# Shaping a Minibinder Against Kinesin Light Chain

Let's begin with the starting design, a minibinder of 65 residues. It lays two helices, joined by a loop, against a mostly helical surface of our target, a kinesin light chain sequence from the leotiomyceta fungi.

Here is the target: MANLASTYWNQGRWKEAEDLGVLVMETRKRVLGHEHPDTLLSMANLAVTLKQLGRSYEAVRLLEECVTLRGQVLGIEHPDTTSCSTALLEWQVET

And here is the starting design: SPSPLTPEEKVRQKAFLDAIKSEVVNIILKDAKSAGIDDEEFKAKVLKEIEDTFAARKQAVDDSN

Predicted structure:
């Protein structure tokens, strides 16, 4: 079965992507732990979805948490951390 | 208060919720397996919470009249 989250993203169905993203992120926090890389990926994806929905303050707050935790787990210069922190800086300038 | 849904819209919304539930369940089971979580009681508890969440959401769709 095709990845449902990717389908919603590709179709611009951001509210549907948010519904899925919230549940995945919350359940991963419980199953894998708050600092697990897959949990943090879900946080970053949800932040992008919130940004697309125009909920920039919420998106920035969630991405800040993701950047902090990725920095602690992977290091500040890890590519996943720097891509996340670069997006955060762009979003903060826009607000 | 939410806008009323037609019966056809209720069917589509519940089908959407079922698709989301299936994807969440699939992701969580795959993640538990890759993380080496073999605790069947824990997995059953998490799946029960997912089922209860989606049952409540489907009930809210039915109650939207």
């Amino acid at each position: 079965m095709a990845n449902l989250a990717s389908t919603y993203w590709n179709q611009g169905r951001w509210k549907e992507a948010e519904d899925l993203g919230v549940l995945v992120m919350e359940t991963r926090k419980r199953v894998l732990g708050h600092e697990h890389p897959d949990t943090l990926l879900s946080m970053a994806n949800l932040a992008v979805t919130l940004k697309q929905l125009g909920r920039s303050y919420e998106a920035v707050r969630l991405l800040e948490e993701c950047v902090t935790l990725r920095g602690q787990v992977l290091g500040i210069e890890h590519p996943d951390t720097t891509s996340c922190s670069t997006a955060l800086l762009e979003w903060q300038v826009e607000t | 208060s939410p806008s009323p849904l037609t019966p056809e819209e209720k069917v589509r919304q519940k089908a959407f919720l079922d698709a989301i539930k299936s994807e969440v369940v699939n992701i969580i089971l795959k993640d538990a397996k890759s993380a080496g979580i073999d605790d069947e009681e824990f997995k059953a508890k998490v799946l029960k919470e997912i089922e209860d969440t989606f049952a409540a959401r489907k009930q809210a769709v039915d109650d939207s009249n």

Every structure I describe, and every rise, fall or tie in binding, is a computational estimate rather than a measurement.

Along the binder's first helix, F16 rests against target Y8 and E16, while I20, E23, I27 and I28 meet target L20, L4, V24 and T27, respectively. Binder D31 forms a salt bridge with target R28. The binder's loop residue I37 joins F42 and V46, from the second helix, around target V31. Farther along, binder E49 pairs with target R30, and binder F54 lies against target L23.

Each candidate is made from the best design so far, which I'll call the working design, and is compared with it. Mutations always refer to the binder.

## 1. A19V

With A19V, we expect binding to stay about level with the starting design. The alanine, in the first helix, only grazes target L4, and valine finds no consistent partner. Elsewhere, binder K45 no longer sits near the like charge of target R30, with no evident benefit. Position 19 seems peripheral, and we keep alanine.

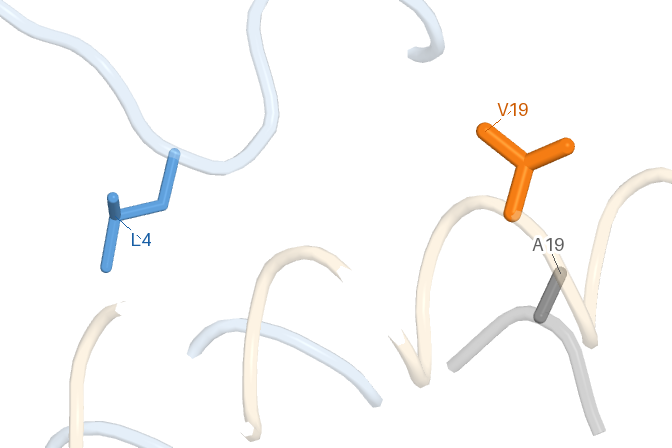
A19V beside target L4, with the old side chain in gray, the new one in orange and the target residue in blue. Here and below, any dashes link polar atoms that lie close in one sampled model; only those that persist from model to model count as bonds in the text.

## 2. I20G and E23I

Together, I20G and E23I enhance predicted affinity for the target. Both are in the first helix. At position 20, isoleucine sits against target L20, whereas glycine only skims target L4 and L20. Position 23 keeps its contact with target L4, but now offers that leucine a hydrophobic partner in place of a charged one. That may outweigh the lost packing, although we can't separate the two effects. Both mutations enter the working design.

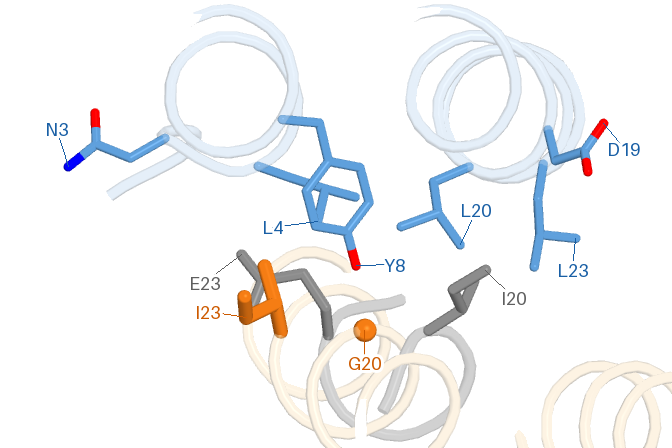
I20G and E23I with target N3, L4, Y8, D19, L20 and L23.

## 3. V46A

V46A is a large loss for predicted binding. This valine, in the second helix, belongs to the hydrophobic cluster around target V31. With alanine, the binder can't be placed reliably on the target, so we have no new contacts to inspect. My inference is that the shorter side chain leaves a gap in a closely fitted cluster. Valine stays.

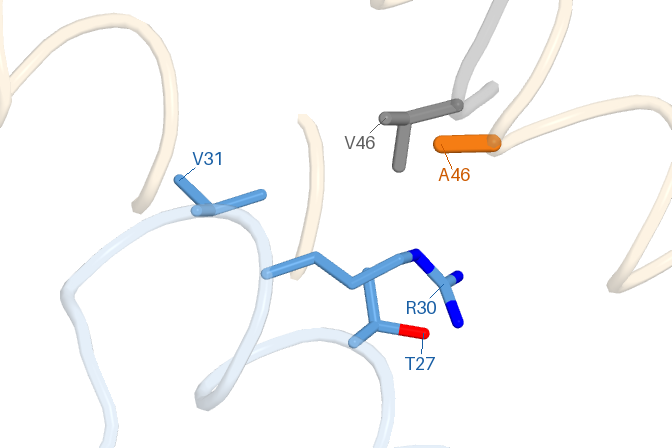
V46A with target T27, R30 and V31.

## 4. A32S

Here's my read on A32S: a predicted loss in affinity. Alanine and serine both make only glancing contact with target V31 from the first helix, but serine brings a hydroxyl toward a nonpolar surface, which may be a poor match. Binder V24 also loses its contact with the target's own V24. We leave this mutation behind.

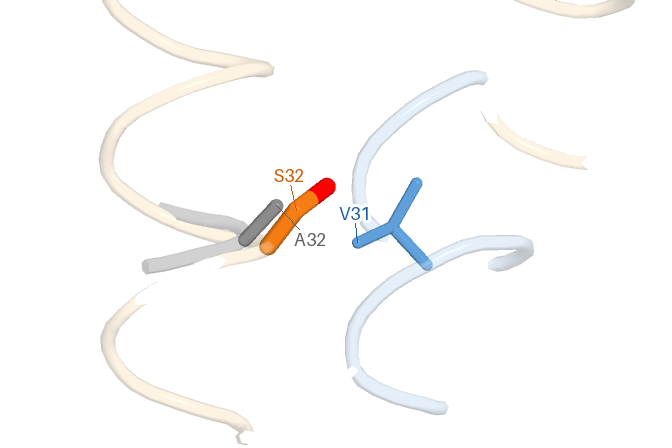
A32S beside target V31.

## 5. F42D

The computed effect of F42D on binding is strongly detrimental. Phenylalanine reaches from the second helix to cover target V31, and the aspartate variant yields no trustworthy bound arrangement. We are probably paying both for removing a broad hydrophobic surface and for putting a charge where it would have to shed water. We keep F42.

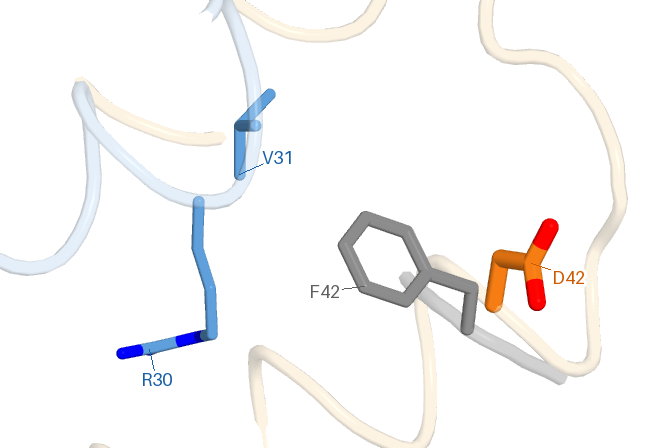
F42D with target R30 and V31.

## 6. I23L

Once we make I23L, binding is expected to remain roughly level with the working design. Leucine rests against target L4 from the first helix, as isoleucine does. The two are alike in size and hydrophobicity, so this contact seems indifferent to where the side chain branches. Isoleucine remains.

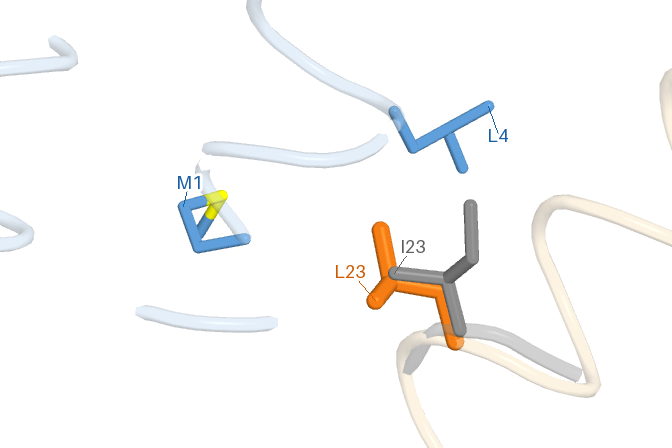
I23L with target M1 and L4.

## 7. V24F

The V24F mutation reduces modelled affinity for the target. In the working design, this first-helix valine nestles against target L23 and V24. With phenylalanine, the binder's placement becomes uncertain. The chemistry is still hydrophobic, so I suspect the ring is too bulky for the space. We stay with valine.

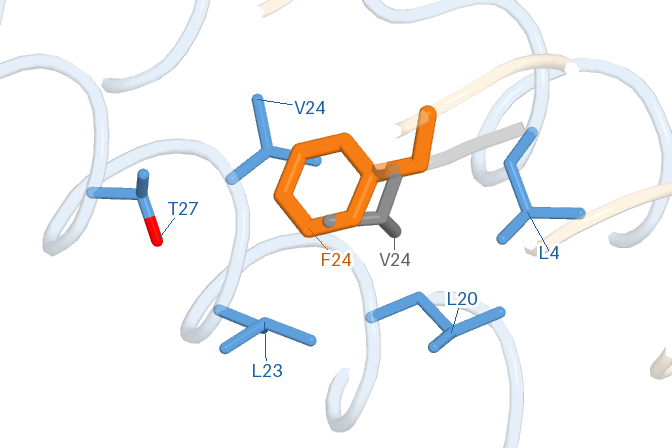
Binder V24F with target L4, L20, L23, V24 and T27.

## 8. F16Y, K30L and A32I

The combination of F16Y, K30L and A32I is a gain for predicted binding. Let's follow these along the first helix. At position 16, phenylalanine contacts target Y8, R13 and E16, and tyrosine retains only R13. Position 30 has no lasting contact as either lysine or leucine. At position 32, isoleucine settles against target V31, which alanine hardly reaches.

That fuller hydrophobic contact is a plausible explanation, but no mutation here is tested alone. We carry all three forward.

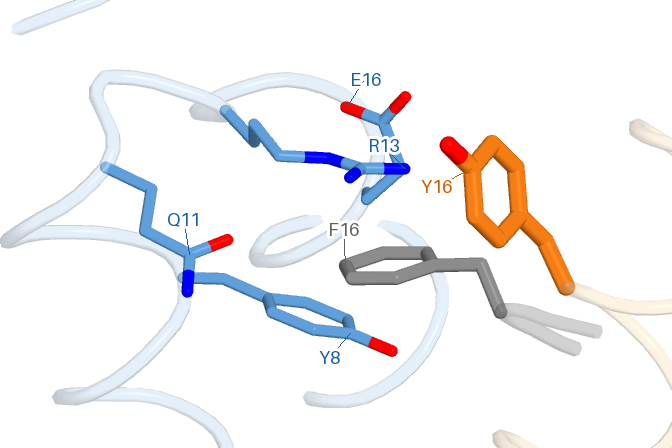
F16Y with target Y8, Q11, R13 and E16.

## 9. Y16D

My read on Y16D is a gain in predicted affinity. Tyrosine, in the first helix, leans against R13 in a loop of the target. Aspartate forms a salt bridge with that same arginine. This suggests that matching its positive charge is worth more here than laying a ring against it. D16 joins the working design.

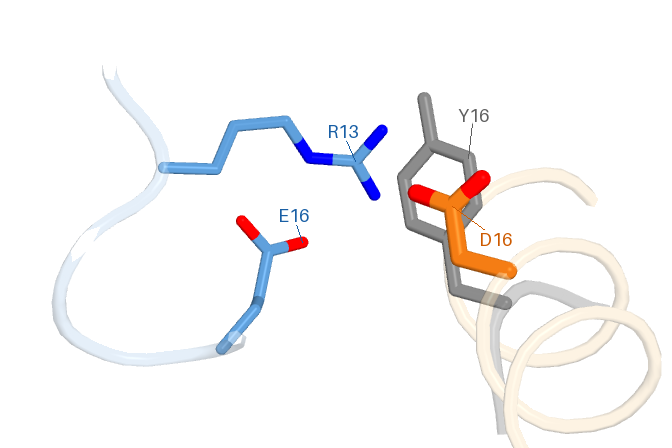
Y16D with target R13 and E16.

## 10. V46W

The modelled effect of V46W on binding is severely detrimental. We're back at the second-helix valine that meets target V31, and tryptophan leaves us without a dependable structure of the complex. Alanine is smaller, tryptophan is much larger, and both fare badly, so the site appears to need something near valine's size. The working design is unchanged.

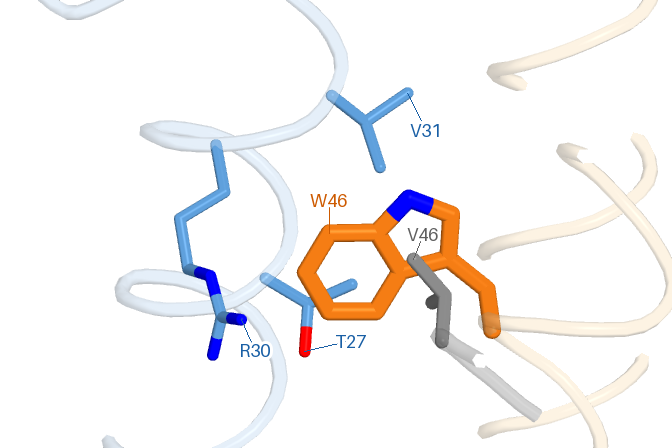
V46W with target T27, R30 and V31.

## 11. D31I

With D31I in place, binding is expected to fall far below that of the working design. This first-helix aspartate lies against target R28 and L32 and forms a salt bridge with the arginine, though it also sits near the negative charge of target D38. With isoleucine, we can't say where the binder sits. The salt bridge probably matters more than any relief from repulsion, and D31 stays.

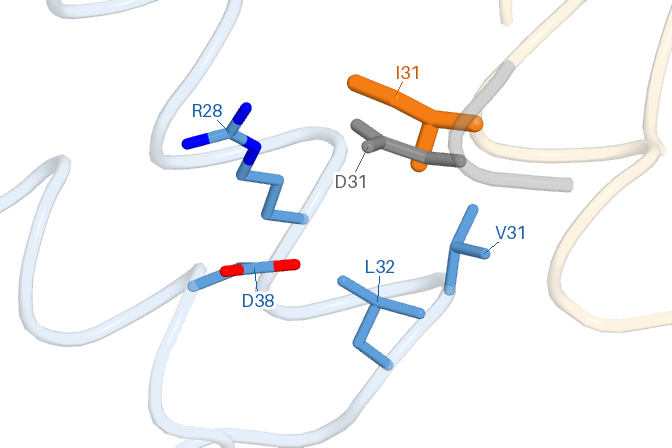
D31I with target R28, V31, L32 and D38.

## 12. V46A

The V46A mutation, now made in the updated working design, again sharply reduces predicted affinity. Valine still contacts target V31 from the second helix, and alanine again gives no reliable placement. Binder I32 now also touches that target valine, but apparently can't compensate. We retain V46.

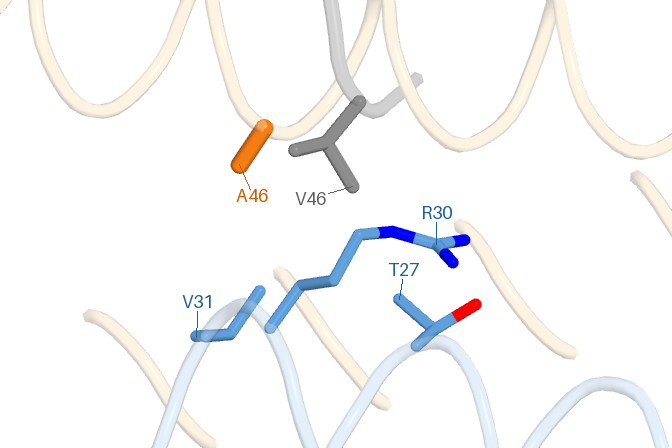
V46A in the updated working design, with target T27, R30 and V31.

## 13. R57N

R57N is a large loss for computed binding. Arginine, in the second helix, lies against target D19, which the shorter asparagine scarcely reaches.

Notice that the changes spread. Binder V24 and F54 lose target L23, while binder I50 and T53 pick it up. Likewise, binder V46 loses target V31 and binder A35 gains it. Arginine's reach may help hold the wider interface in register. We keep R57.

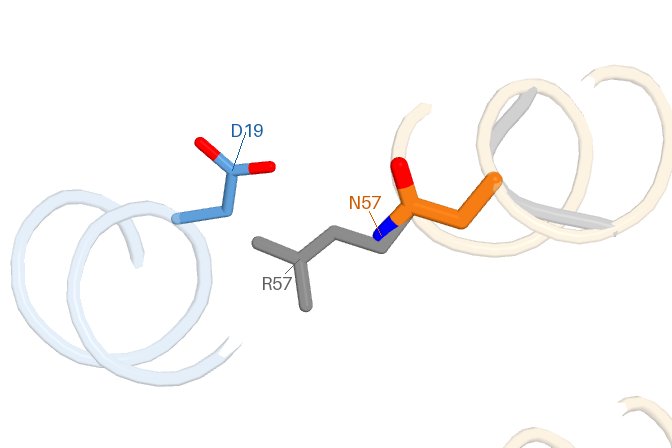
R57N near target D19, with the old binder laid onto the new pose.

## 14. I32F

Here's how I read I32F: a gain in modelled affinity. Both side chains sit against target V31 from the first helix, so the contacts alone don't explain the difference. The aromatic ring may cover that valine more fully, which would fit the light contact we get from alanine and serine. F32 goes into the working design.

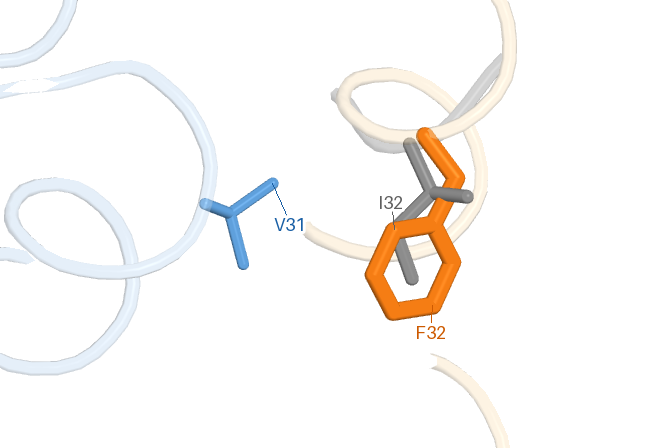
I32F beside target V31.

## 15. E49M and F54T

The predicted effect of E49M with F54T is strongly detrimental to binding. Both are in the second helix. Methionine touches target T27 and R30, but gives up glutamate's salt bridge to R30. Threonine only brushes target L23, where phenylalanine covers target L20 and L23.

The binder also shifts, and its I27, D31 and F42 lose their packing against target V24, R28 and V31, respectively. Either mutation, or both, could be responsible, and we take neither forward.

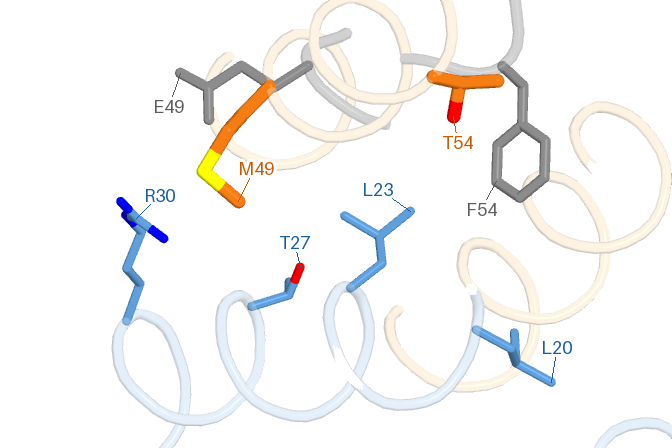
E49M and F54T with target L20, L23, T27 and R30.

## 16. I27V, E49Q and R57K

Once I27V, E49Q and R57K are combined, binding is expected to decrease relative to the working design. In the first helix, isoleucine fits against target L4 and V24, while valine only skims those residues and target R28. In the second helix, glutamine turns the salt bridge with target R30 into a hydrogen bond. Lysine makes a salt bridge with target D19, replacing arginine's packing and its hydrogen bond to that residue's backbone.

Each change is chemically conservative, yet each alters a contact, and we can't apportion the loss. None is kept.

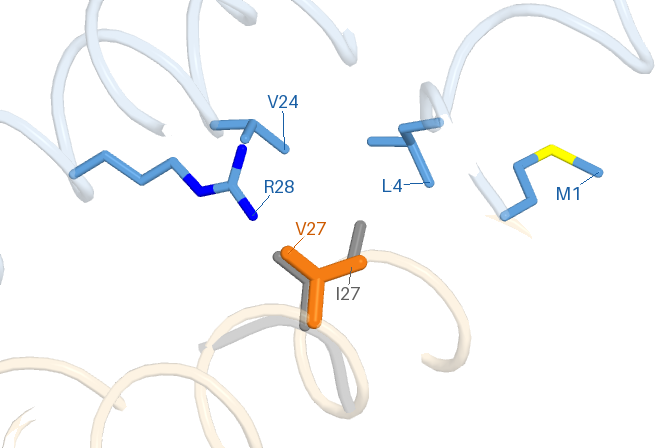
I27V with target M1, L4, V24 and R28.

## 17. F32N

The F32N mutation greatly reduces predicted affinity. Phenylalanine covers target V31 from the first helix, whereas asparagine has no stable partner, and the binder moves. Binder D31 now meets target L41, and binder K33 touches target P37 and forms a salt bridge with target D80. Meanwhile, binder I23 and V24 lose target L4 and L23, respectively. As with serine, a polar side chain seems ill suited to this spot. We keep F32.

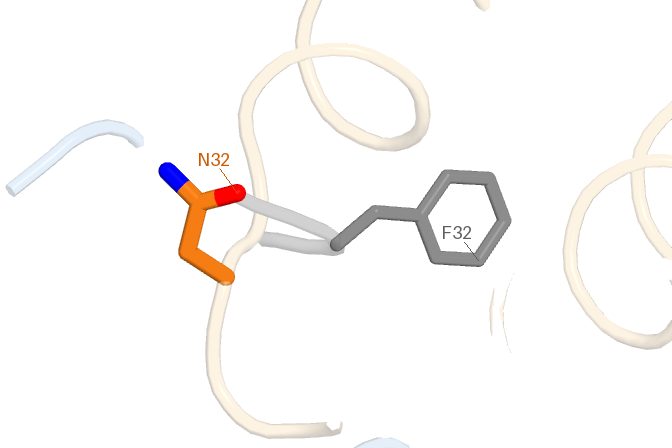
F32N with the old binder laid onto the new pose and no target residue near enough to draw.

## 18. R57Q

R57Q is a loss for predicted binding. In the working design, this second-helix arginine lies along target D19 and donates a hydrogen bond to its backbone. Glutamine makes only marginal contact there. Taken with asparagine, this suggests that a shorter, neutral amide can't supply arginine's reach or charge. R57 remains.

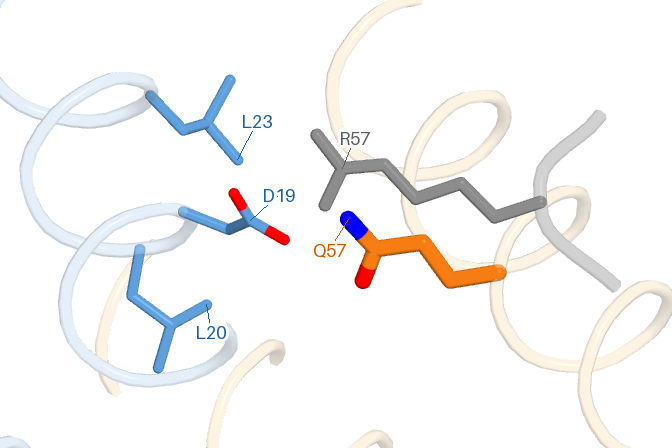
R57Q with target D19, L20 and L23.

## What this target wants from a binder

The best design overall is candidate 14, which carries F16D, I20G, E23I, K30L and A32F relative to the start. It is predicted to bind far better than the starting design, and its interface is modelled with confidence.

Here is its sequence: SPSPLTPEEKVRQKADLDAGKSIVVNIILLDFKSAGIDDEEFKAKVLKEIEDTFAARKQAVDDSN

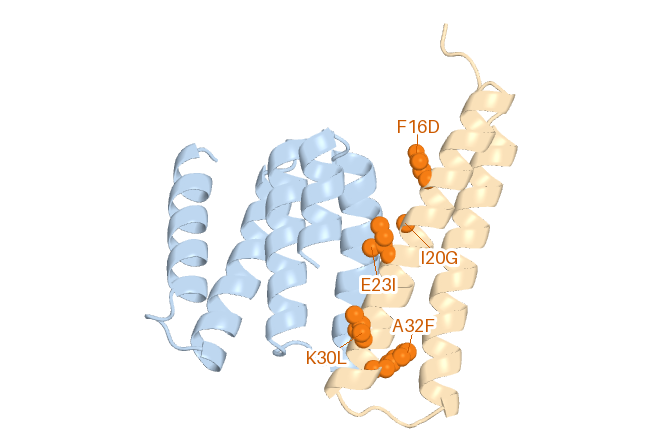
The whole final complex, with the target in pale blue, the binder in pale orange and the side chains that differ from the start as orange spheres.

So what do the predictions favor? First, they favor a fitted hydrophobic cluster around target V31, built from binder F32, I37, F42 and V46. Phenylalanine does best among the residues tried at 32 and 42, while valine at 46 far outperforms both alanine and tryptophan.

Second, they favor nonpolar contacts along the rest of the helical surface. Binder position 23 can offer target L4 either isoleucine or leucine, and binder position 24 prefers a compact valine to a ring. Binder I27 meets target L4 and V24, binder I28 meets target T27, and binder F54 covers target L20 and L23, although no candidate isolates their contributions.

Third, they favor complementary charges around that surface. Binder D16 pairs with target R13 and binder D31 with target R28, despite the nearby acids E16 and D38 on the target. Binder E49 pairs with target R30, though it is only changed alongside other mutations. At binder position 57, the preference is for arginine reaching target D19.

The predictions argue against polar side chains at binder positions 32 and 42, a much smaller or larger residue at 46, and aromatic bulk at 24. They also argue against trading the acid at 31 for a hydrophobic residue, or the arginine at 57 for a shorter amide.